# Designing a minibinder for a MarR family regulator

The target is a DNA-binding MarR family transcriptional regulator from Microbacteriaceae.

Target sequence: MPHEDLVRFAEAAHRDLATLLMAASRAVNEQALAALDPEGSSGIRLAHVPLIAELEPGGTRLVTLAGRLGITRQAVAALVRDLTEAGVTTVTSDPSDGRAQLVRLTDLGAAFCGRAADYLEQREQRWRGEYGDEALDAVRAVLAGFVGTTPAG

Starting binder sequence: SLSGEDAISLVEYNINDGYYPDAIYALSKNADSLSDEQGANILLKLALGMASWGDPKDADALEAVGRQLAPKLDEDEKELFNKLARVYEAQR

Predicted starting complex, target first:
């Protein structure tokens, strides 16, 4: 039965190192968001973070964000609406094409990104103190090998 | 609320990046826009992803969205969902 093979796959995948990598990534990102929004009042969720990371200083077209995130334009519009309600983004017409919408960070959104950058730097130093430079460097080298990038970065 | 195709796009975005609480939220919020086939397929994809790569801490949320979408599933699909949910819970 195809169901039995899917269940076997799920059991095997759960024990796999890739599963631990995904879980660790989610856990540390949840911790970061909780530190940056301790009251949980912003409405910002982990799903919004990759969108914010794709925003360009002059604004980014909604269709461009959809392409970068690999989802439909209306799906990305829903994510943008959440961020706009949180005060993180604003949406305006693109002056070069009135049919296009530009998504821009607000001052509040930019300040949030600045606090996030500071948090990430401080977290790296805390991890190096907690786990040691050698362990962190080894982990970075292994992960860079998986991704195909140079670990020195 | 999103159309069925747009809801699937958003849910899959979260599944593919491993953001399972967000995937559950998006699925639950948009469930009424889904056909039975769409709802069954995406719920099973979610359950498979969670059982394969998820942190078992979200088991109650998976069960809740499973109950919400249960009317869209046939008996074989319900059986698969339940098996995947059990695998997910057992991986402590």
């Amino acid at each position: 039965m195809p169901h039995e093979d899917l269940v076997r796959f799920a059991e095997a995948a759960h024990r796999d190192l890739a599963t631990l990598l995904m879980a660790a990534s989610r856990a540390v990102n949840e911790q970061a968001l909780a530190a940056l929004d301790p009251e949980g009042s912003s409405g910002i969720r982990l799903a919004h973070v990759p969108l914010i990371a794709e925003l360009e200083p002059g604004g980014t077209r909604l269709v461009t964000l959809a392409g970068r995130l690999g989802i439909t334009r209306q799906a990305v519009a829903a994510l943008v609406r959440d961020l706009t309600e949180a005060g993180v983004t604003t949406v305006t017409s693109d002056p070069s094409d009135g049919r296009a919408q530009l998504v821009r960070l607000t001052d509040l959104g930019a300040a949030f990104c600045g606090r996030a950058a500071d948090y990430l730097e401080q977290r790296e130093q805390r991890w190096r103190g907690e786990y040691g430079d050698e362990a962190l460097d080894a982990v970075r080298a292994v992960l860079a090998g998986f991704v195909g990038t140079t670990p020195a970065g | 609320s999103l159309s069925g195709e747009d809801a699937i796009s958003l849910v899959e975005y979260n599944i593919n990046d491993g953001y399972y609480p967000d995937a559950i939220y998006a699925l639950s919020k948009n469930a009424d826009s889904l056909s039975d086939e769409q709802g069954a397929n995406i719920l099973l994809k979610l359950a498979l992803g969670m059982a394969s790569w998820g942190d078992p801490k979200d088991a109650d949320a998976l069960e809740a969205v499973g109950r919400q979408l249960a009317p869209k599933l046939d008996e074989d699909e319900k059986e698969l969902f339940n098996k995947l949910a059990r695998v997910y819970e057992a991986q402590r």

All structures and binding effects here are computed estimates that experiments have yet to confirm.

## Around the target's N-terminal helix

What happens with Q91H, in the binder's fifth helix, where the glutamine rests against target H14?

Result: The replacement is predicted to be harmless, with no real gain, and the starting design stays. Binder H91 also lies against target H14, so the two side chains probably do much the same job.

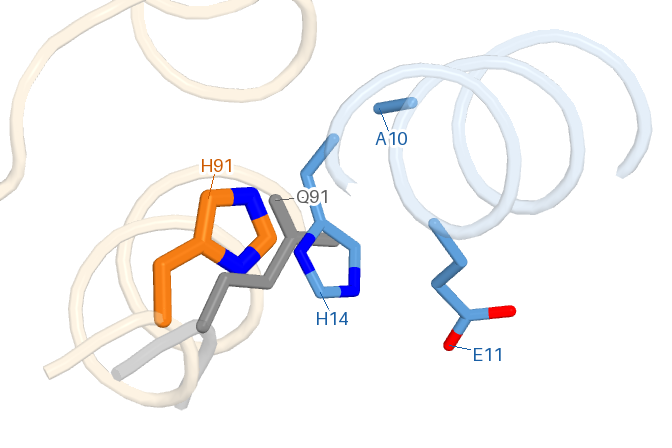
Binder Q91H near target A10, E11 and H14, with the old side chain in gray, the new one in orange and target residues in blue. Only one of the repeated predictions is pictured each time, with dashes for its possible hydrogen bonds; the text counts only contacts that most of the models share.

How do A51V, L80M and L84I fare together? Binder A51, in helix 3, grazes target A10 and H14, while binder L80 and L84, in helix 5, meet target H3 and V7 respectively.

Result: The combination is predicted to be harmful and is dropped. Its modelled placement is too uncertain to read contacts from, so neither a cause nor a single culprit can be identified.

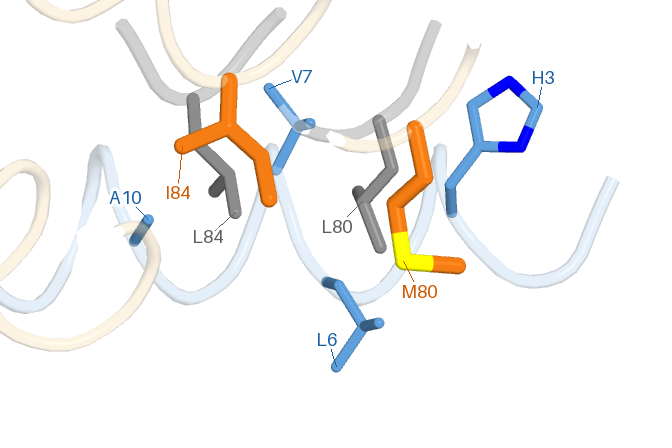
Binder L80M and L84I beside target H3, L6, V7 and A10.

What does S52M do in helix 3? Binder S52 uses its backbone to hydrogen-bond with target T19 and the backbone of target H14.

Result: Predicted to be harmless but no better, it is not kept. The methionine reaches target F9, A10 and A13 and preserves the bond to T19. The bond to target H14 goes, however, and binder W53 loses target F9, so gains and losses may cancel.

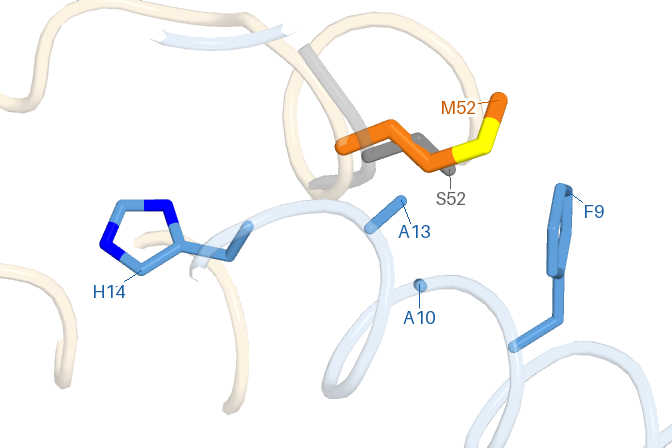
Binder S52M with target F9, A10, A13 and H14.

## The binder's first and fifth helices

What about D17Y, in helix 1, where the binder's aspartate has no lasting contact with the target?

Result: This is predicted to be very helpful, and it becomes the best design so far. Binder Y17 settles against target P50, although binder V87 loses target A10. Aromatic rings pair well with proline, and covering that nonpolar surface is the likely source of the gain.

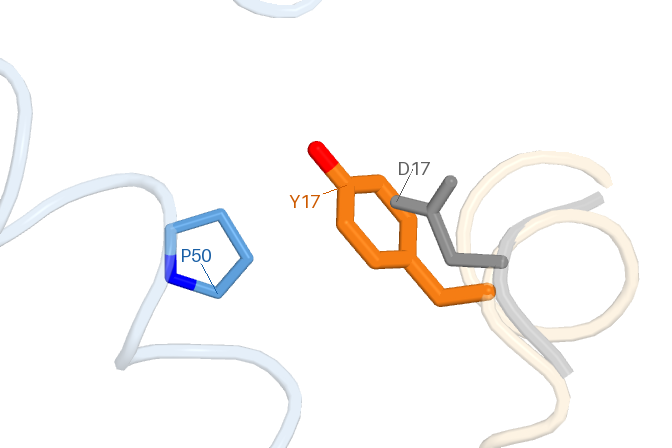
Binder D17Y next to target P50.

With Y17 in the binder, how does Q91H behave? The glutamine now hydrogen-bonds to target H14 as well as leaning on it.

Result: The change is predicted to be harmless, without benefit, so glutamine stays. Histidine keeps the contact with target H14 but lacks the hydrogen bond, suggesting that this bond is worth little.

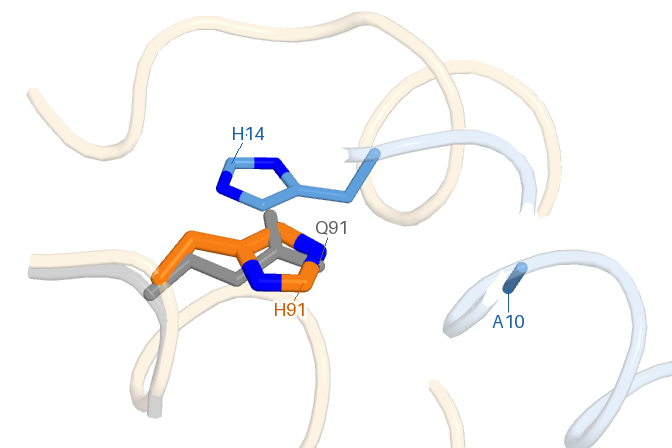
Binder Q91H alongside target A10 and H14.

Does D76L make a difference in helix 5, where the binder's aspartate only brushes target H3?

Result: The design is essentially level with the best so far: leucine is predicted to be harmless and is not adopted. It too only skims target H3, so the position is probably too peripheral for a hydrophobic side chain to add anything.

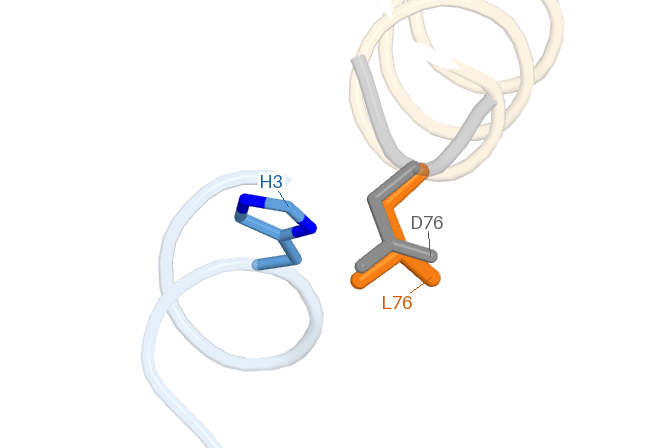
Binder D76L near target H3.

## Around target R45 and Q74

What follows from combining D22Y, S52D and K57R? Binder D22, in helix 2, contacts target A47 and forms a salt bridge with target R45. Binder S52 touches target A10 and shares a backbone hydrogen bond with target H14, while binder K57, in helix 4, pairs its charge with target E30.

Result: The trio is predicted to be very harmful and is discarded. Binder Y22 still meets target R45 and A47, reaches L79 and hydrogen-bonds to D82, but the salt bridge is gone. Binder D52 retains a backbone bond to target H14, and binder R57 scarcely reaches target E30. Binder Y20, Y25 and L84 also lose target R26, R45 and V7 respectively. The broken charge pairs are plausible causes, though the replacements cannot be separated.

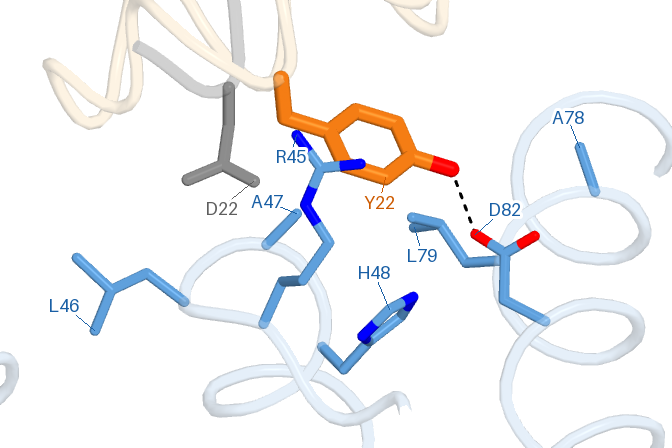
Binder D22Y among target residues including R45, A47, L79 and D82.

And L2F, D22N and L84Y together? Binder L2, in the opening loop, lies against target Q74 and A78. Binder D22 holds the salt bridge to target R45, and binder L84 touches target V7.

Result: This set is also predicted to be very harmful, and none of it is kept. Binder F2 retains only target Q74, and binder Y84 shifts to target L6. Binder N22 still touches target A47 and hydrogen-bonds to target R45, but a neutral amide cannot supply the charge pairing. Any of these changes could contribute.

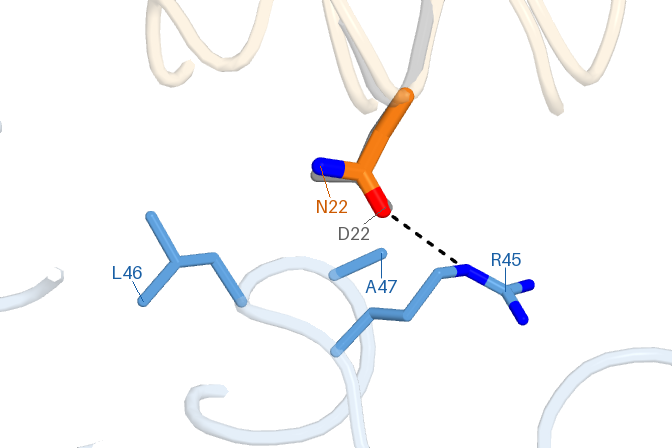
Binder D22N with target R45, L46 and A47.

What is the effect of Y25R, in helix 2, where the binder's tyrosine lies against target R45?

Result: Arginine is predicted to be helpful and joins Y17 in the best design so far. Binder R25 still contacts target R45, bringing positive charges close together. That would normally be unfavorable, and the contacts do not explain the gain.

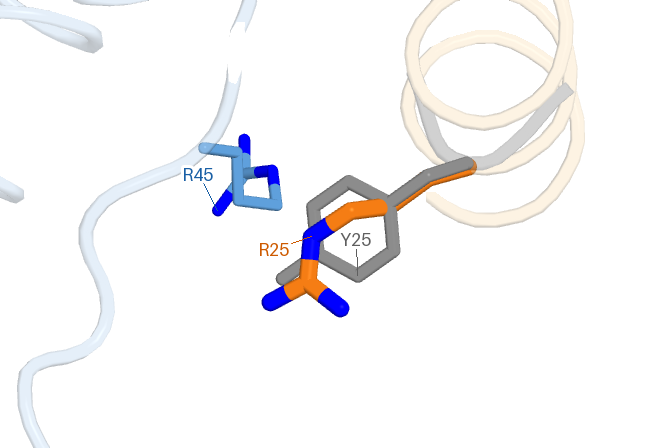
Binder Y25R beside target R45.

How does the binder's opening loop respond to L2P, which replaces the leucine resting on target Q74 and A78?

Result: Proline is predicted to be very harmful, so leucine remains. Binder P2 makes no stable contact with the target. Its short ring probably cannot span the same gap, and its rigid backbone may also redirect the loop.

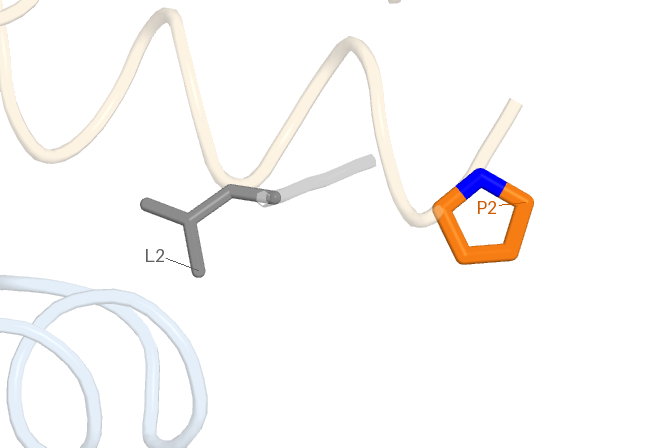
Binder L2P, with the old binder overlaid on the new pose and no target residue near enough to draw.

## The target's face from L6 to R26

What does Q91H do in a binder carrying Y17 and R25? The glutamine touches target H14 and hydrogen-bonds to it.

Result: It is predicted to be harmless, and the best design so far is unchanged. Histidine reproduces both interactions with target H14 here, which fits the lack of any real difference.

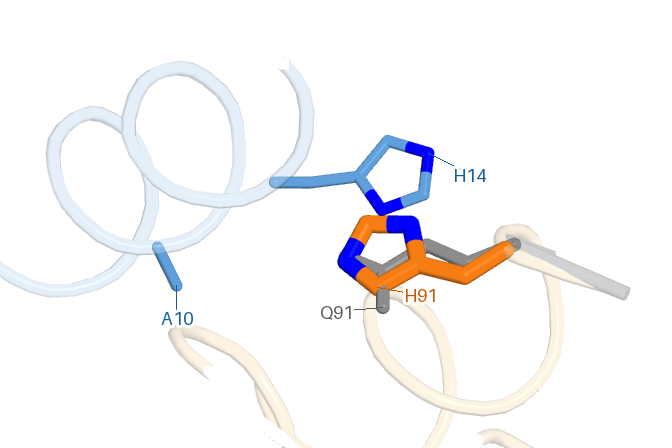
Binder Q91H close to target A10 and H14.

What comes of G18Y, in the loop after the binder's first helix, where glycine makes only glancing contact with target R26?

Result: The replacement is predicted to be harmful and is left out. Binder Y18 does reach target M22, so the contacts alone do not account for the loss. Glycine permits backbone angles that other residues find costly, and this loop may need them.

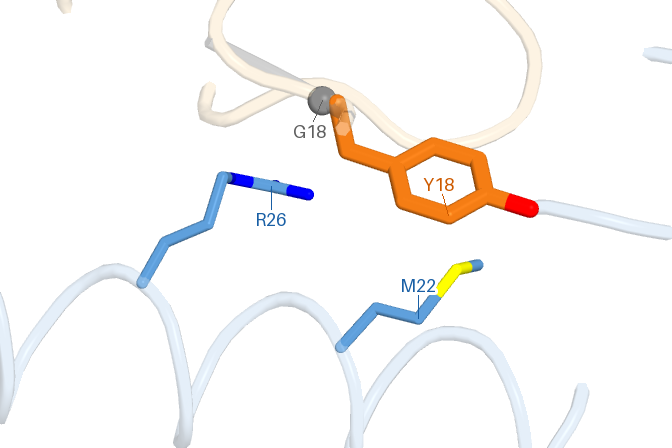
Binder G18Y with target M22 and R26.

How do L48F, K72R and Y88L work as a group? Binder L48, in helix 3, touches target L6. Binder K72 in helix 4 and Y88 in helix 5 have no consistent target partner.

Result: Together they are predicted to be helpful, and all three enter the best design so far. Binder F48 contacts target F9 as well as L6. Binder R72 and L88 still have no regular partner, and binder Q91 loses its hydrogen bond to target H14. Broader hydrophobic contact from phenylalanine is a plausible reason, but the other replacements could act through the binder's own fold.

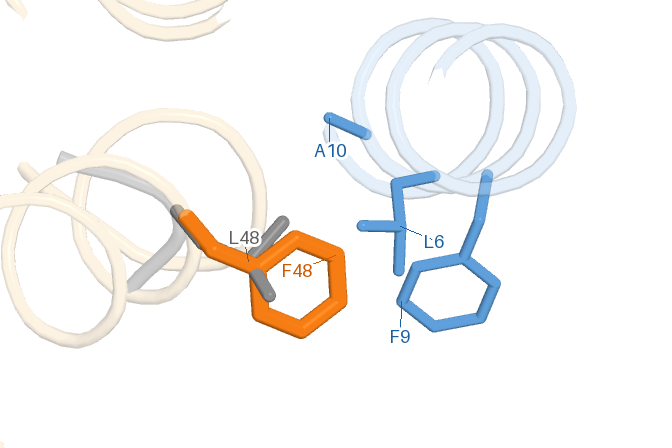
Binder L48F beside target L6, F9 and A10.

## The surface around target A47 and L79

What happens when L2F, L10E and Y13Q are combined? Binder L2 meets target Q74 and A78, and binder L10, in helix 1, meets target L79. A turn along, binder Y13 nestles among target A47, P50, L69, I71 and L79 and hydrogen-bonds to the A47 backbone.

Result: Predicted to be very harmful, the set is abandoned. Binder F2 loses target A78, binder E10 only grazes target A75 and L79, and binder Q13 keeps just target I71, which binder S9 now also touches. Putting polar side chains against this largely hydrophobic patch probably costs a good deal, although each replacement's share is unknown.

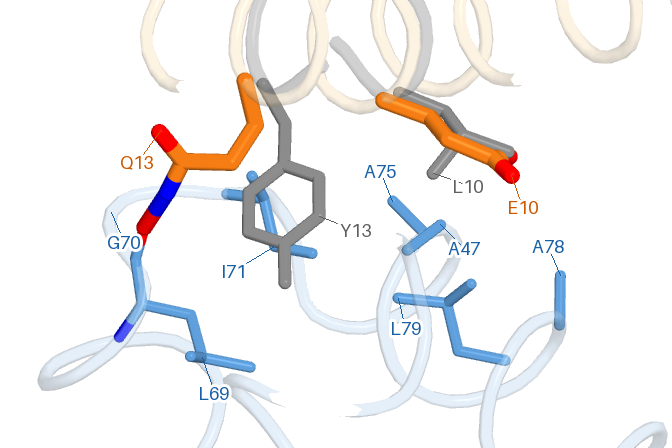
Binder Y13Q and L10E among target residues including A47, L69, I71, A75 and L79.

What does D22L do by itself? The binder's aspartate sits against target R45 and A47, forming a salt bridge with the arginine.

Result: Leucine is predicted to be very harmful, and aspartate stays. Binder L22 touches the same target residues, but the salt bridge disappears and binder Y19 loses target P50. With this position now changed alone, the negative charge looks important, a reading that also fits the designs containing D22Y and D22N.

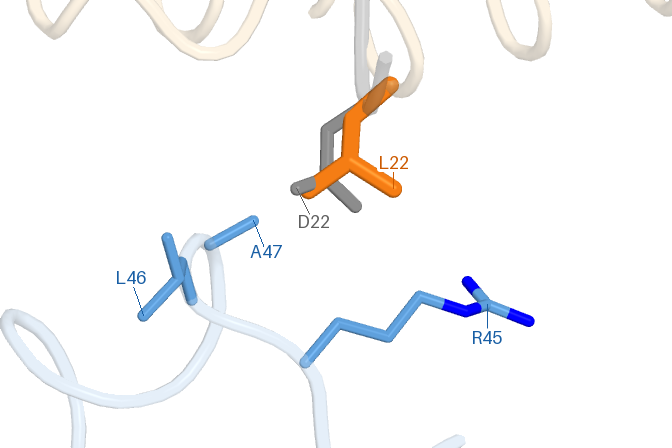
Binder D22L facing target R45, L46 and A47.

## Toward the ends of the binder chain

Does Q91H matter now that the binder's glutamine rests on target H14 without a hydrogen bond?

Result: Histidine is again predicted to be harmless, with no advantage, and is not carried forward. It keeps the same contact, so the two residues appear interchangeable here.

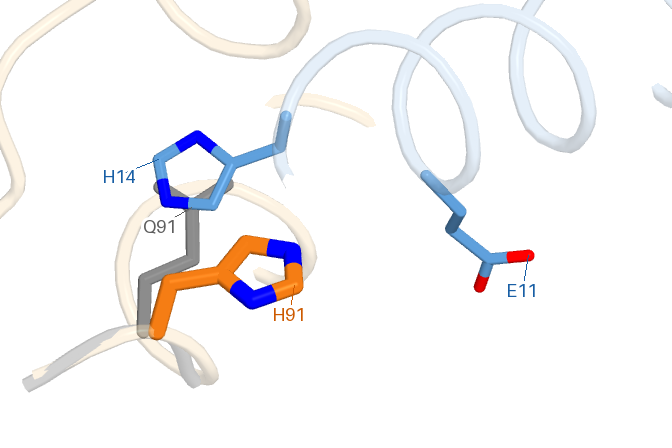
Binder Q91H next to target E11 and H14.

What about E75D, which shortens an acidic side chain in the binder's fifth helix that has no persistent target contact?

Result: The effect is neutral, with aspartate predicted to be harmless, so glutamate remains. Binder D75 does not engage the target either, and keeping the charge probably leaves its surroundings much as they were.

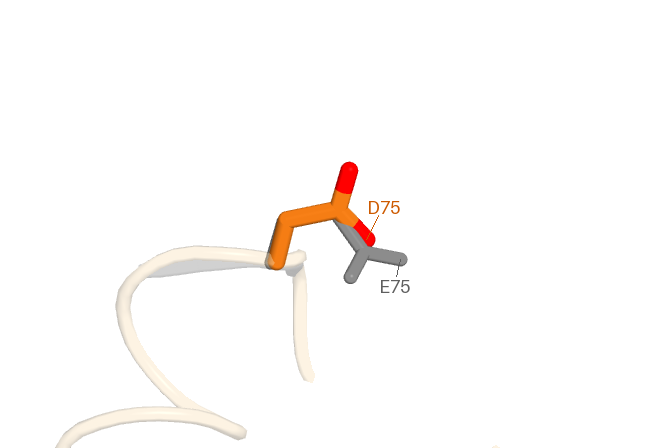
Binder E75D, with no target residue close enough to show.

How does D6G fare in helix 1? Binder D6 hydrogen-bonds to target T72 and lies against target Q74.

Result: Glycine is predicted to be harmful and is not kept. It only skims target T72, Q74 and A75. Binder S3 gains hydrogen bonds to target Q74 and binder L10 reaches target A75, but these apparently cannot make up for the missing side chain. Glycine may also loosen the helix.

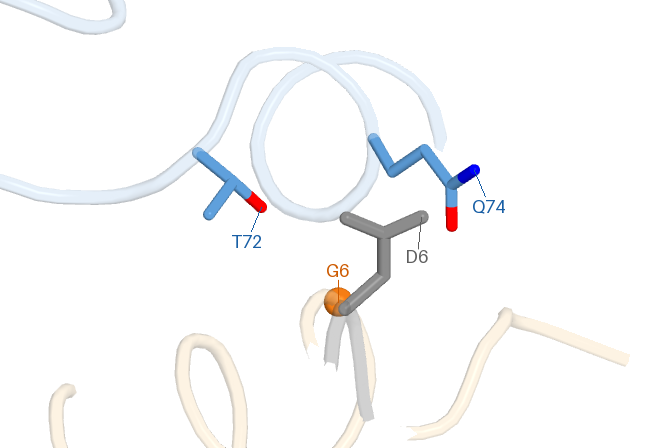
Binder D6G near target T72 and Q74.

## The whole interface

The best design overall carries D17Y, Y25R, L48F, K72R and Y88L. It is predicted to be far better than the start, and its interface is modelled with confidence.

Final binder sequence: SLSGEDAISLVEYNINYGYYPDAIRALSKNADSLSDEQGANILLKLAFGMASWGDPKDADALEAVGRQLAPRLDEDEKELFNKLARVLEAQR

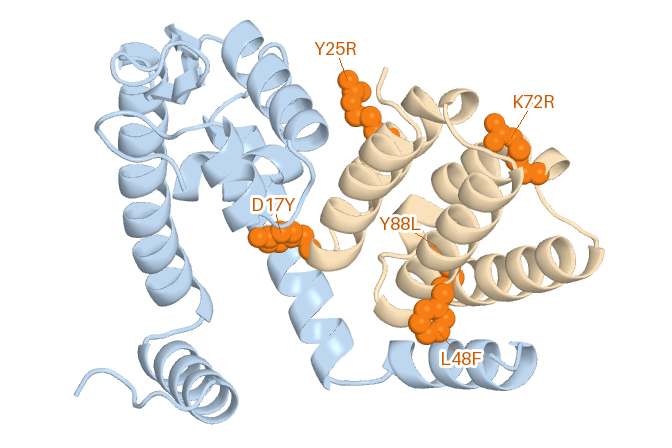
The final complex, with the target in pale blue, the binder in pale orange and side chains that differ from the start as orange spheres.

The predictions favor a binder that covers the target's nonpolar surface around A47, P50, I71 and L79. Tyrosine at binder position 17 is the clearest gain, next to the contacts made by binder L10, Y13 and Y19, although L10 and Y13 are tested only in a group and Y19 not at all. Nearby, they favor binder L2 reaching target Q74 and A78, binder D6 hydrogen-bonding to target T72, and negatively charged binder D22 paired with target R45. Arginine is preferred to tyrosine at binder position 25, for unclear reasons.

Toward the target's N terminus, the favored design sets the binder's aromatic F48 and W53 against target F9 and its neighbors, with binder L80, L84 and V87 along the same target helix. The individual worth of these contacts is untested, while the single replacements at binder positions 52, 75, 76 and 91 make little predicted difference.

On the binder, the predictions argue against removing the charge at position 22, putting proline at 2 or glycine at 6, and swapping the loop's G18 for a bulky tyrosine. More tentatively, they also disfavor trading the hydrophobic bulk at positions 10 and 13 for polar side chains.